Fitting a minibinder to a PqqD family protein

An exposed strand edge poses two chemical problems: its backbone needs hydrogen-bond partners, and the nonpolar side chains around it need covering without burying nearby charges. This site, on a PqqD family protein from unclassified Bacillota, had such an edge, with a hairpin on one side and helices on the other. All the structures, gains, losses and ties described here were computed, not measured.

Target sequence: MMQQLTLEMVIRRKKEISAADLGMEVAMLNEENGMYYALGEVGTRIWQLIENEVSIKTIVEQLLLEYEVEKDECEKDVFAFMDKMVASKLVYISNCI

Starting 63-residue binder: GMSIYEYLKKNGLLVEMTKEEFIEFIKEALEFYGKFAAYAKKLNSDDITAKEALAIAKKILKQ

Modelled complex:
Amino acid sequence: MMQQLTLEMVIRRKKEISAADLGMEVAMLNEENGMYYALGEVGTRIWQLIENEVSIKTIVEQLLLEYEVEKDECEKDVFAFMDKMVASKLVYISNCI
Amino acid sequence: GMSIYEYLKKNGLLVEMTKEEFIEFIKEALEFYGKFAAYAKKLNSDDITAKEALAIAKKILKQ
Repeated sequence: MMQQLTLEMVIRRKKEISAADLGMEVAMLNEENGMYYALGEVGTRIWQLIENEVSIKTIVEQLLLEYEVEKDECEKDVFAFMDKMVASKLVYISNCI
Repeated sequence: GMSIYEYLKKNGLLVEMTKEEFIEFIKEALEFYGKFAAYAKKLNSDDITAKEALAIAKKILKQ
């Protein structure tokens, strides 16, 4: 099992997630585990970016264009966010496609 | 304190919720957009499920 995410890893939404866009937020239900989640503004933007599968690097690059944040900080925040998304079984990861 | 809706707007993070928090989050969002009253009876029902609340939100917000 992967112990650490890398920029080259590709993220893909799980089909089993039911989600509703509430404006700047998303409400999500994982029907596999019966757990409930919400995303705030930045998390919602990331969810939109992974509508189709995409690398973590691409997510970081896009966020750096849209937000005033330093590269190192953005990378740390995206990694932490993605760790939570994987642990919550909301997304799949792979090293390449 | 701060409502679940206000917390999420400020922090941008993934938040795990209880069923009750999830339904309340949806109700607060729909109230913010002025759409709550039309579905208040169902949304306030003791037996509403998280899936039903989510479906109402999707319908109202044209998803």

The binder paired a short strand with target Y36 to G40 and laid its second and fourth helices over the hairpin, roughly target S18 to L29. Each mutant was compared with the template, meaning the best design up to that point.

Here's what A to Y at position 50 did: it lowered predicted affinity. Binder A50, in the fourth helix, had rested against target Y36. The mutant gave no reliable bound structure, so crowding by the larger ring was only a guess.

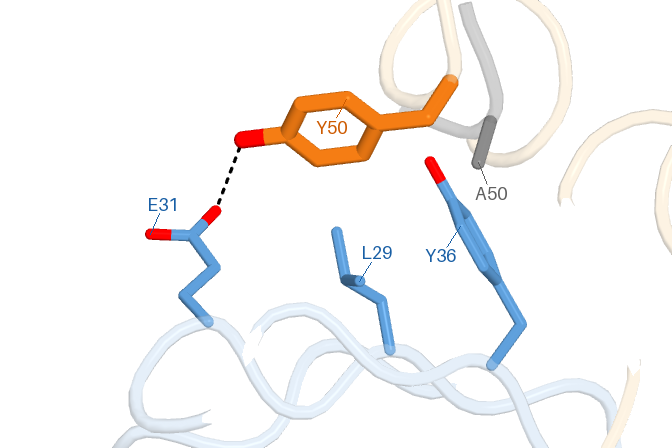
A to Y at position 50 near target L29, E31 and Y36, with the old side chain gray, the new one orange and target residues blue. The close-ups each come from a single predicted structure, whose polar contacts are dashed; the description keeps to bonds found in a majority of the models.

I'd call F to M at position 22 a predicted loser for binding. From the second helix, binder F22 had covered target A27, M28 and Y36. The mutant could not be placed confidently, but a flexible chain might well cover that patch less effectively than a flat ring.

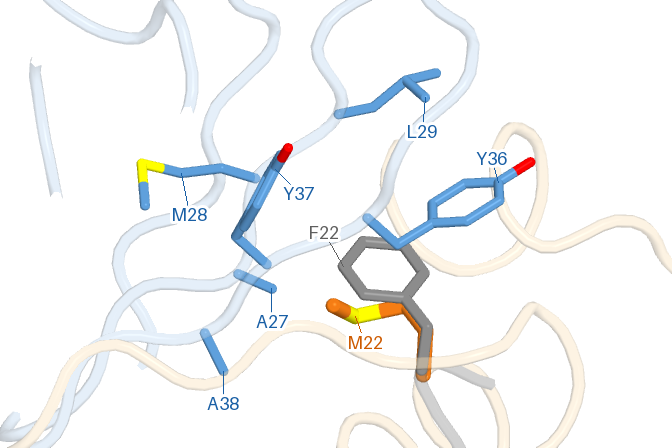
F to M at position 22, with target A27 to L29 and Y36 to A38.

The mutant with L to M at position 54 seemed, by prediction, to bind less strongly than the template. Binder L54, in the fourth helix, had lain across target S18, A19, A20 and A27. Again the binding mode was uncertain, though the loss hinted that being nonpolar was not enough here.

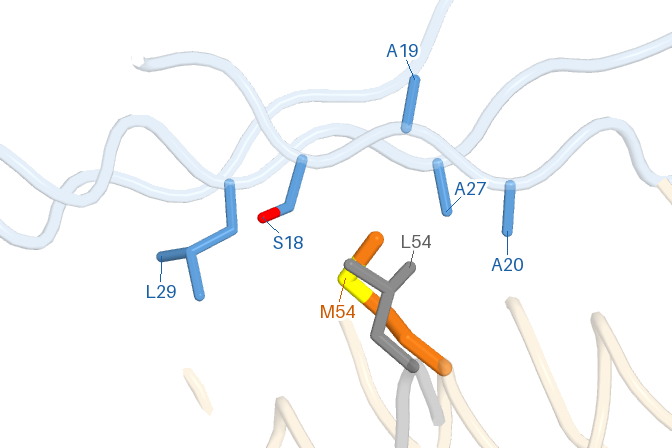
L to M at position 54, with target S18 to A20, A27 and L29.

For L to G at position 8, the computed binding call was about unchanged. Binder L8, in the first helix, had touched target A38, whereas glycine only grazed target D77. Binder Y5 also left target E25, and binder G12 lost its backbone bond to target G43. The contacts did not explain the tie.

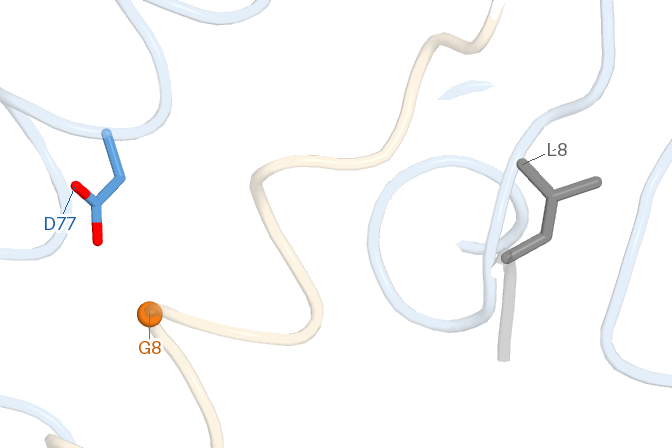
L to G at position 8 near target D77, with the old binder overlaid on the new pose.

Y to F at position 5 was predicted to be neutral. This first-helix ring still leaned on target E25, suggesting the hydroxyl was dispensable. Binder Y33 traded its hydrogen bond to the target L22 backbone for bonds to target E25 and the M24 backbone, while binder G12 lost its bond to target G43.

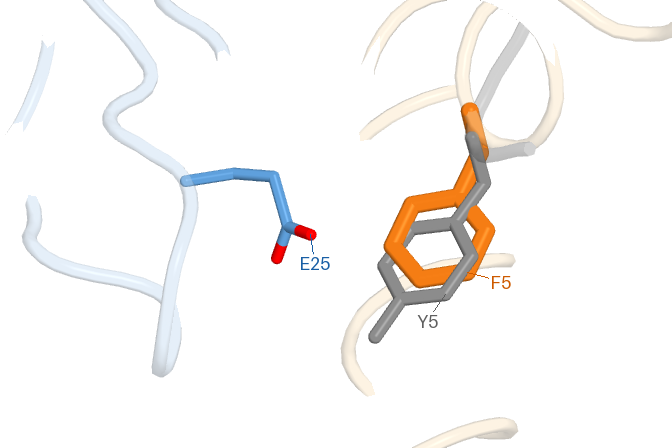
Y to F at position 5 beside target E25.

What L to Y at position 54 did was reduce modelled affinity. Tyrosine still reached target S18 to A20 and hydrogen-bonded to the A19 backbone, but it lost target A27. New hydrogen bonds from binder Y5 and Y33 did not rescue it, so leucine's fit across both hairpin strands probably mattered more.

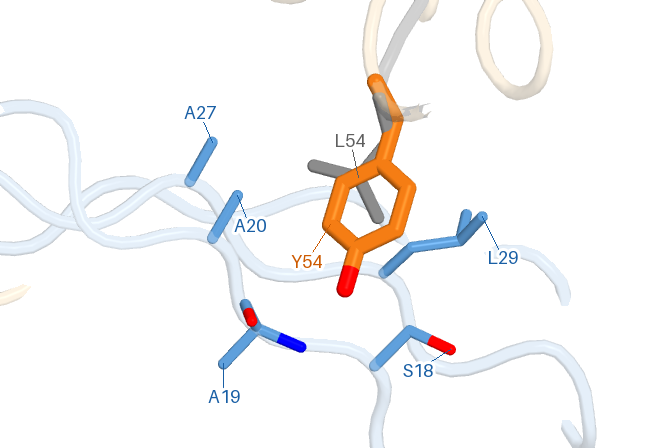
L to Y at position 54, with target S18 to A20, A27 and L29.

I'd count L to Q at position 61 as a predicted winner, and it became the template. Near the end of the fourth helix, leucine had touched target L22. Glutamine instead lay against target A20 and D21, hydrogen-bonding to the D21 backbone, and binder Y33 switched its hydrogen bonding from target L22 to M24 and E25. Satisfying exposed polar groups may have supplied the gain.

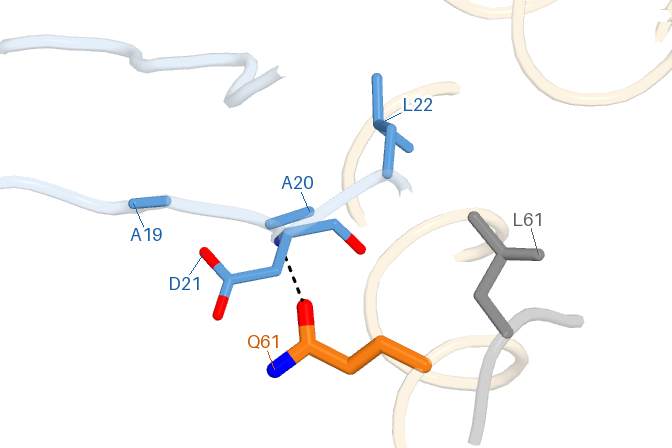
L to Q at position 61, with target A19 to L22.

With A to P at position 50 and Q to F at position 61, the binder appeared to bind more strongly in the model, and both changes were carried forward. Proline kept alanine's contact with target Y36, while phenylalanine gave up glutamine's contacts to cover target L22. Binder L13 lost target F81, and binder Y33 lost its packing on target L22 and its bond to E25. Proline might have stiffened the helix start and the ring buried more surface, but neither could be credited alone.

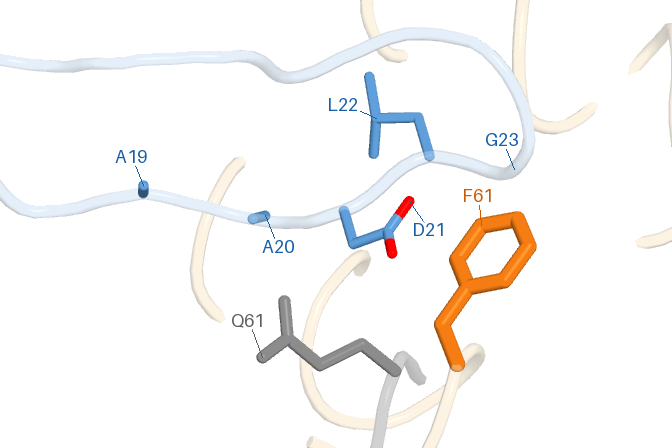
Q to F at position 61, with target A19 to G23.

For L to I at position 14 together with F to H at position 22, the predicted call was greatly weakened binding. Binder L14, on the strand, had nestled among target Y37, L39, K84, M85 and L90. No trustworthy complex emerged. Isoleucine's branching might have fitted poorly, or histidine might have been too polar for the patch by target A27 and Y36, but the pair left the blame unassigned.

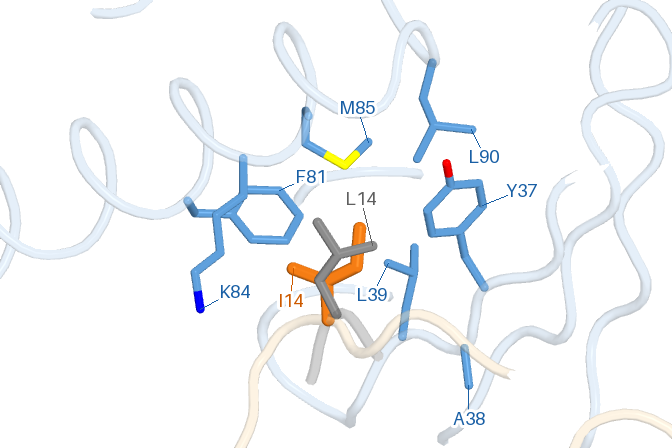
L to I at position 14, with target Y37 to L39, F81, K84, M85 and L90.

L to M at position 14 was likely neutral for predicted binding. Methionine kept target Y37, L39, M85 and L90 and exchanged K84 for F81, while binder L8 and L13 picked up contacts nearby. This hydrophobic pocket apparently accepted a flexible chain about as well as leucine.

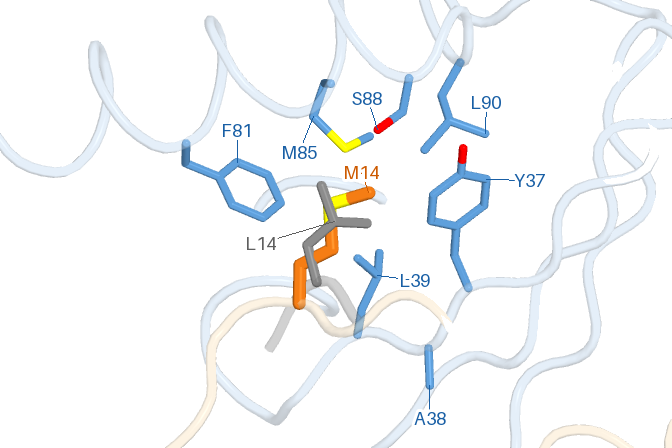
L to M at position 14, with target Y37 to L39, F81, M85, S88 and L90.

Here's what E to K at position 16 did: it left expected affinity about the same. Both side chains extended from the binder's strand along target M35 and Y37. Since reversing the charge mattered little, the carbon stem probably did the useful work.

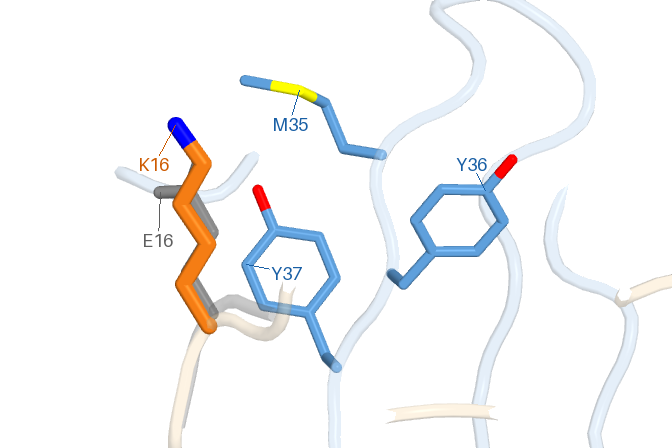
E to K at position 16, with target M35 to Y37.

I'd put Y to K at position 33 down as a predicted loser. Binder Y33, in the second helix, had covered target G23 and hydrogen-bonded to the M24 backbone. Lysine replaced both with a salt bridge to target E25. An exposed ion pair competes with water, which could explain the poor trade.

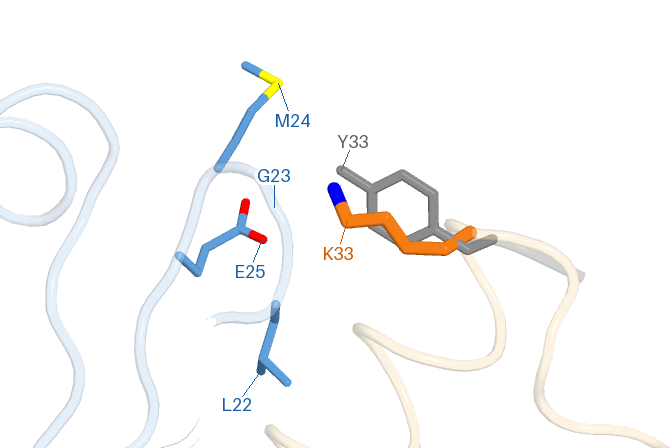
Y to K at position 33, with target L22 to E25.

The mutant with L to V at position 8 seemed to bind far more strongly in the prediction, and it took over as the template. By then binder L8 had no consistent target contact, whereas valine sat against target A38. Binder G12 gained a backbone bond to target V42, and binder L13 gained packing with target V42 and F81. Valine perhaps let the neighboring loop settle closer while providing a contact that glycine could not.

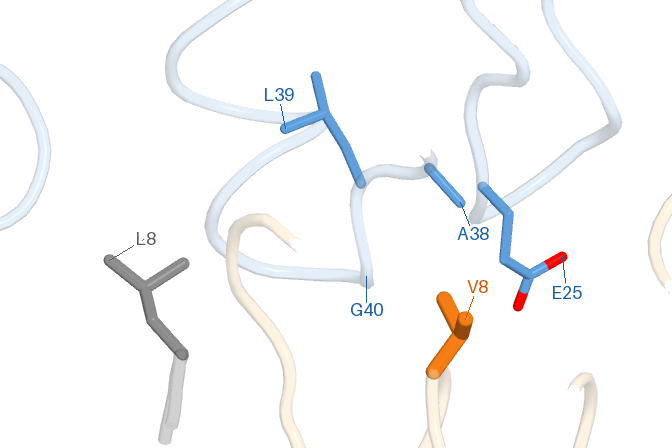
L to V at position 8 near target E25 and A38 to G40, with the old binder overlaid on the new pose.

The computed call on V to F at position 15 was weakened binding. The binder strand's backbone bond to target A38 survived, and binder K9 reached target E25, but binder L13 came away from target V42 and F81. The extra bulk may have disturbed that loop.

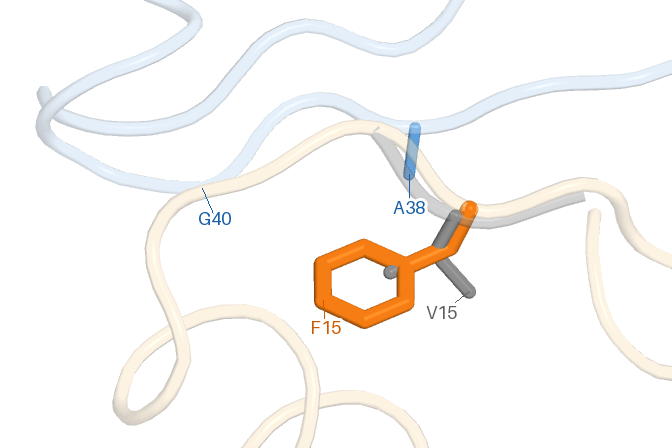
V to F at position 15, with target A38 and G40.

F to L at position 61 was predicted to be strongly detrimental. Both residues touched target L22, so the contacts alone did not explain it, though the ring plausibly covered that side chain more fully. This reversion showed that phenylalanine was favored over leucine in this template, without retesting glutamine.

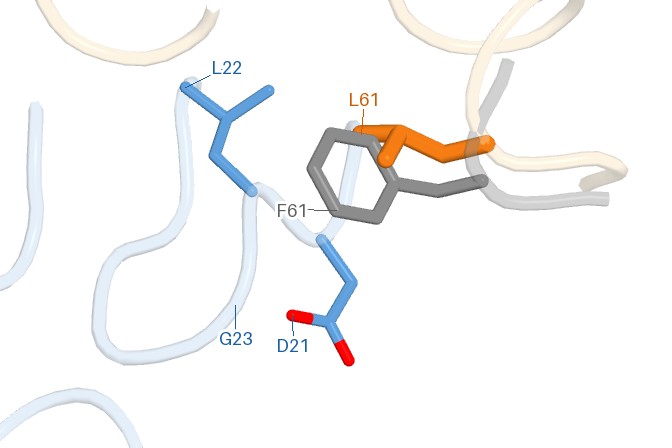
F to L at position 61, with target D21 to G23.

What M to Q at position 17 did was cut modelled affinity sharply. Just past the binder's strand, glutamine kept methionine's backbone bond to target Y36 and its packing with Y36 and A38, but lost Y37. Binder K9 gained contact with target E25. I suspected the main cost was putting a polar amide in a nonpolar spot.

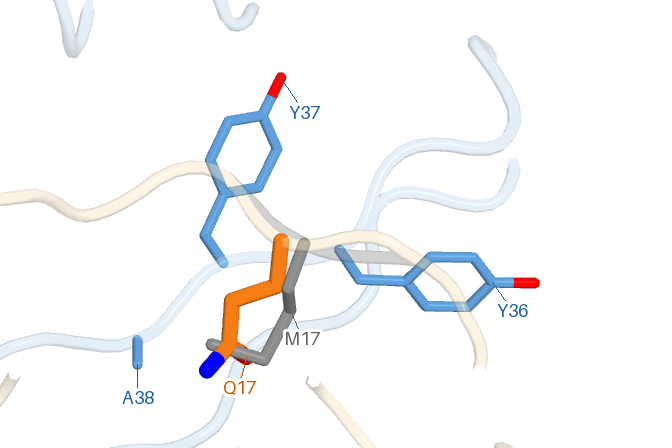
M to Q at position 17, with target Y36 to A38.

I'd call K to R at position 58 neutral for predicted binding. From the fourth helix, arginine kept lysine's contact with target A20 and added a hydrogen bond to the A19 backbone. That bond may merely have replaced one to water.

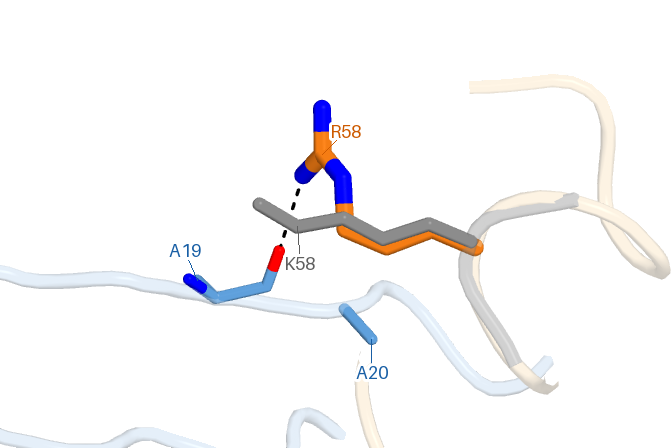
K to R at position 58, with target A19 and A20.

With L to N at position 54, the binder seemed to hold less strongly in the model. Leucine's packing with target S18, A20 and A27 gave way to hydrogen bonds with the S18 side chain and backbone. Binder K58 and Y33 added bonds too, yet as with tyrosine, extra polar contacts apparently could not make up for leucine's fit.

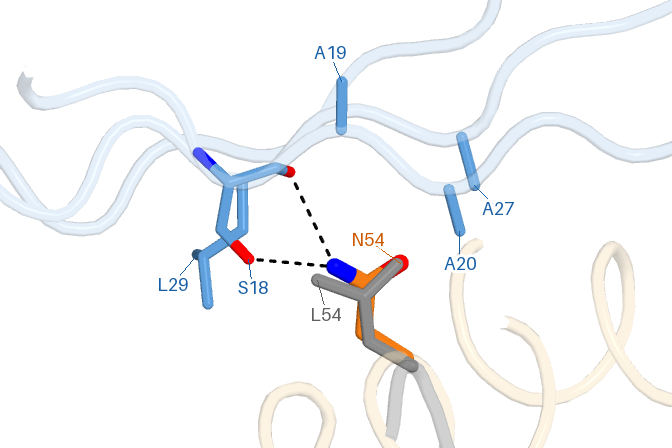
L to N at position 54, with target S18 to A20, A27 and L29.

The best design overall carried L to V at position 8, A to P at position 50 and L to F at position 61. It was predicted to bind far better than the start, with a confidently modelled interface.

Final sequence: GMSIYEYVKKNGLLVEMTKEEFIEFIKEALEFYGKFAAYAKKLNSDDITPKEALAIAKKIFKQ

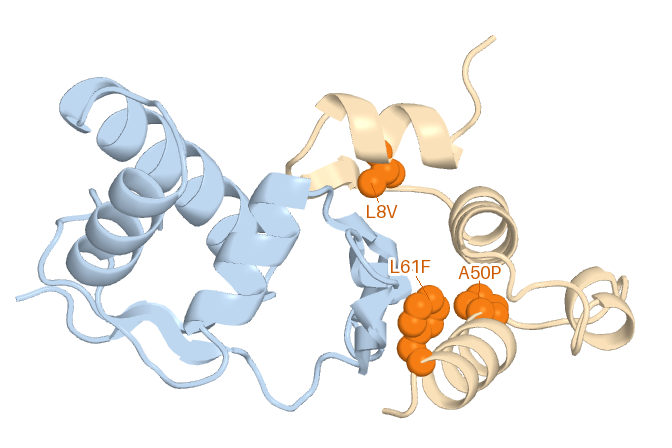
The final complex, with the target pale blue, the binder pale orange and side chains that differ from the start as orange spheres.

Taken together, the predictions favored backbone pairing from binder positions 12, 13, 15 and 17 to the target's Y36 to G43 stretch, surrounded by well-fitted nonpolar side chains. On the binder, that meant valine at 8 and 15, leucine or methionine at 14 for the pocket by target L39 and M85, and methionine at 17 against target Y36 to A38. Over the hairpin, they favored binder F22 and L54 on target A27, Y33 at the turn and F61 on target L22. Binder position 50 suited a compact residue, although proline was never tested alone.

Binder positions 5, 16 and 58 tolerated the changes tried. The predictions argued against large rings at binder 15, 50 or 54, methionine at 22 or 54, polar amides at 17 or 54, lysine at 33 and leucine at 61. An added hydrogen bond or salt bridge was usually a poor trade when it cost close nonpolar packing.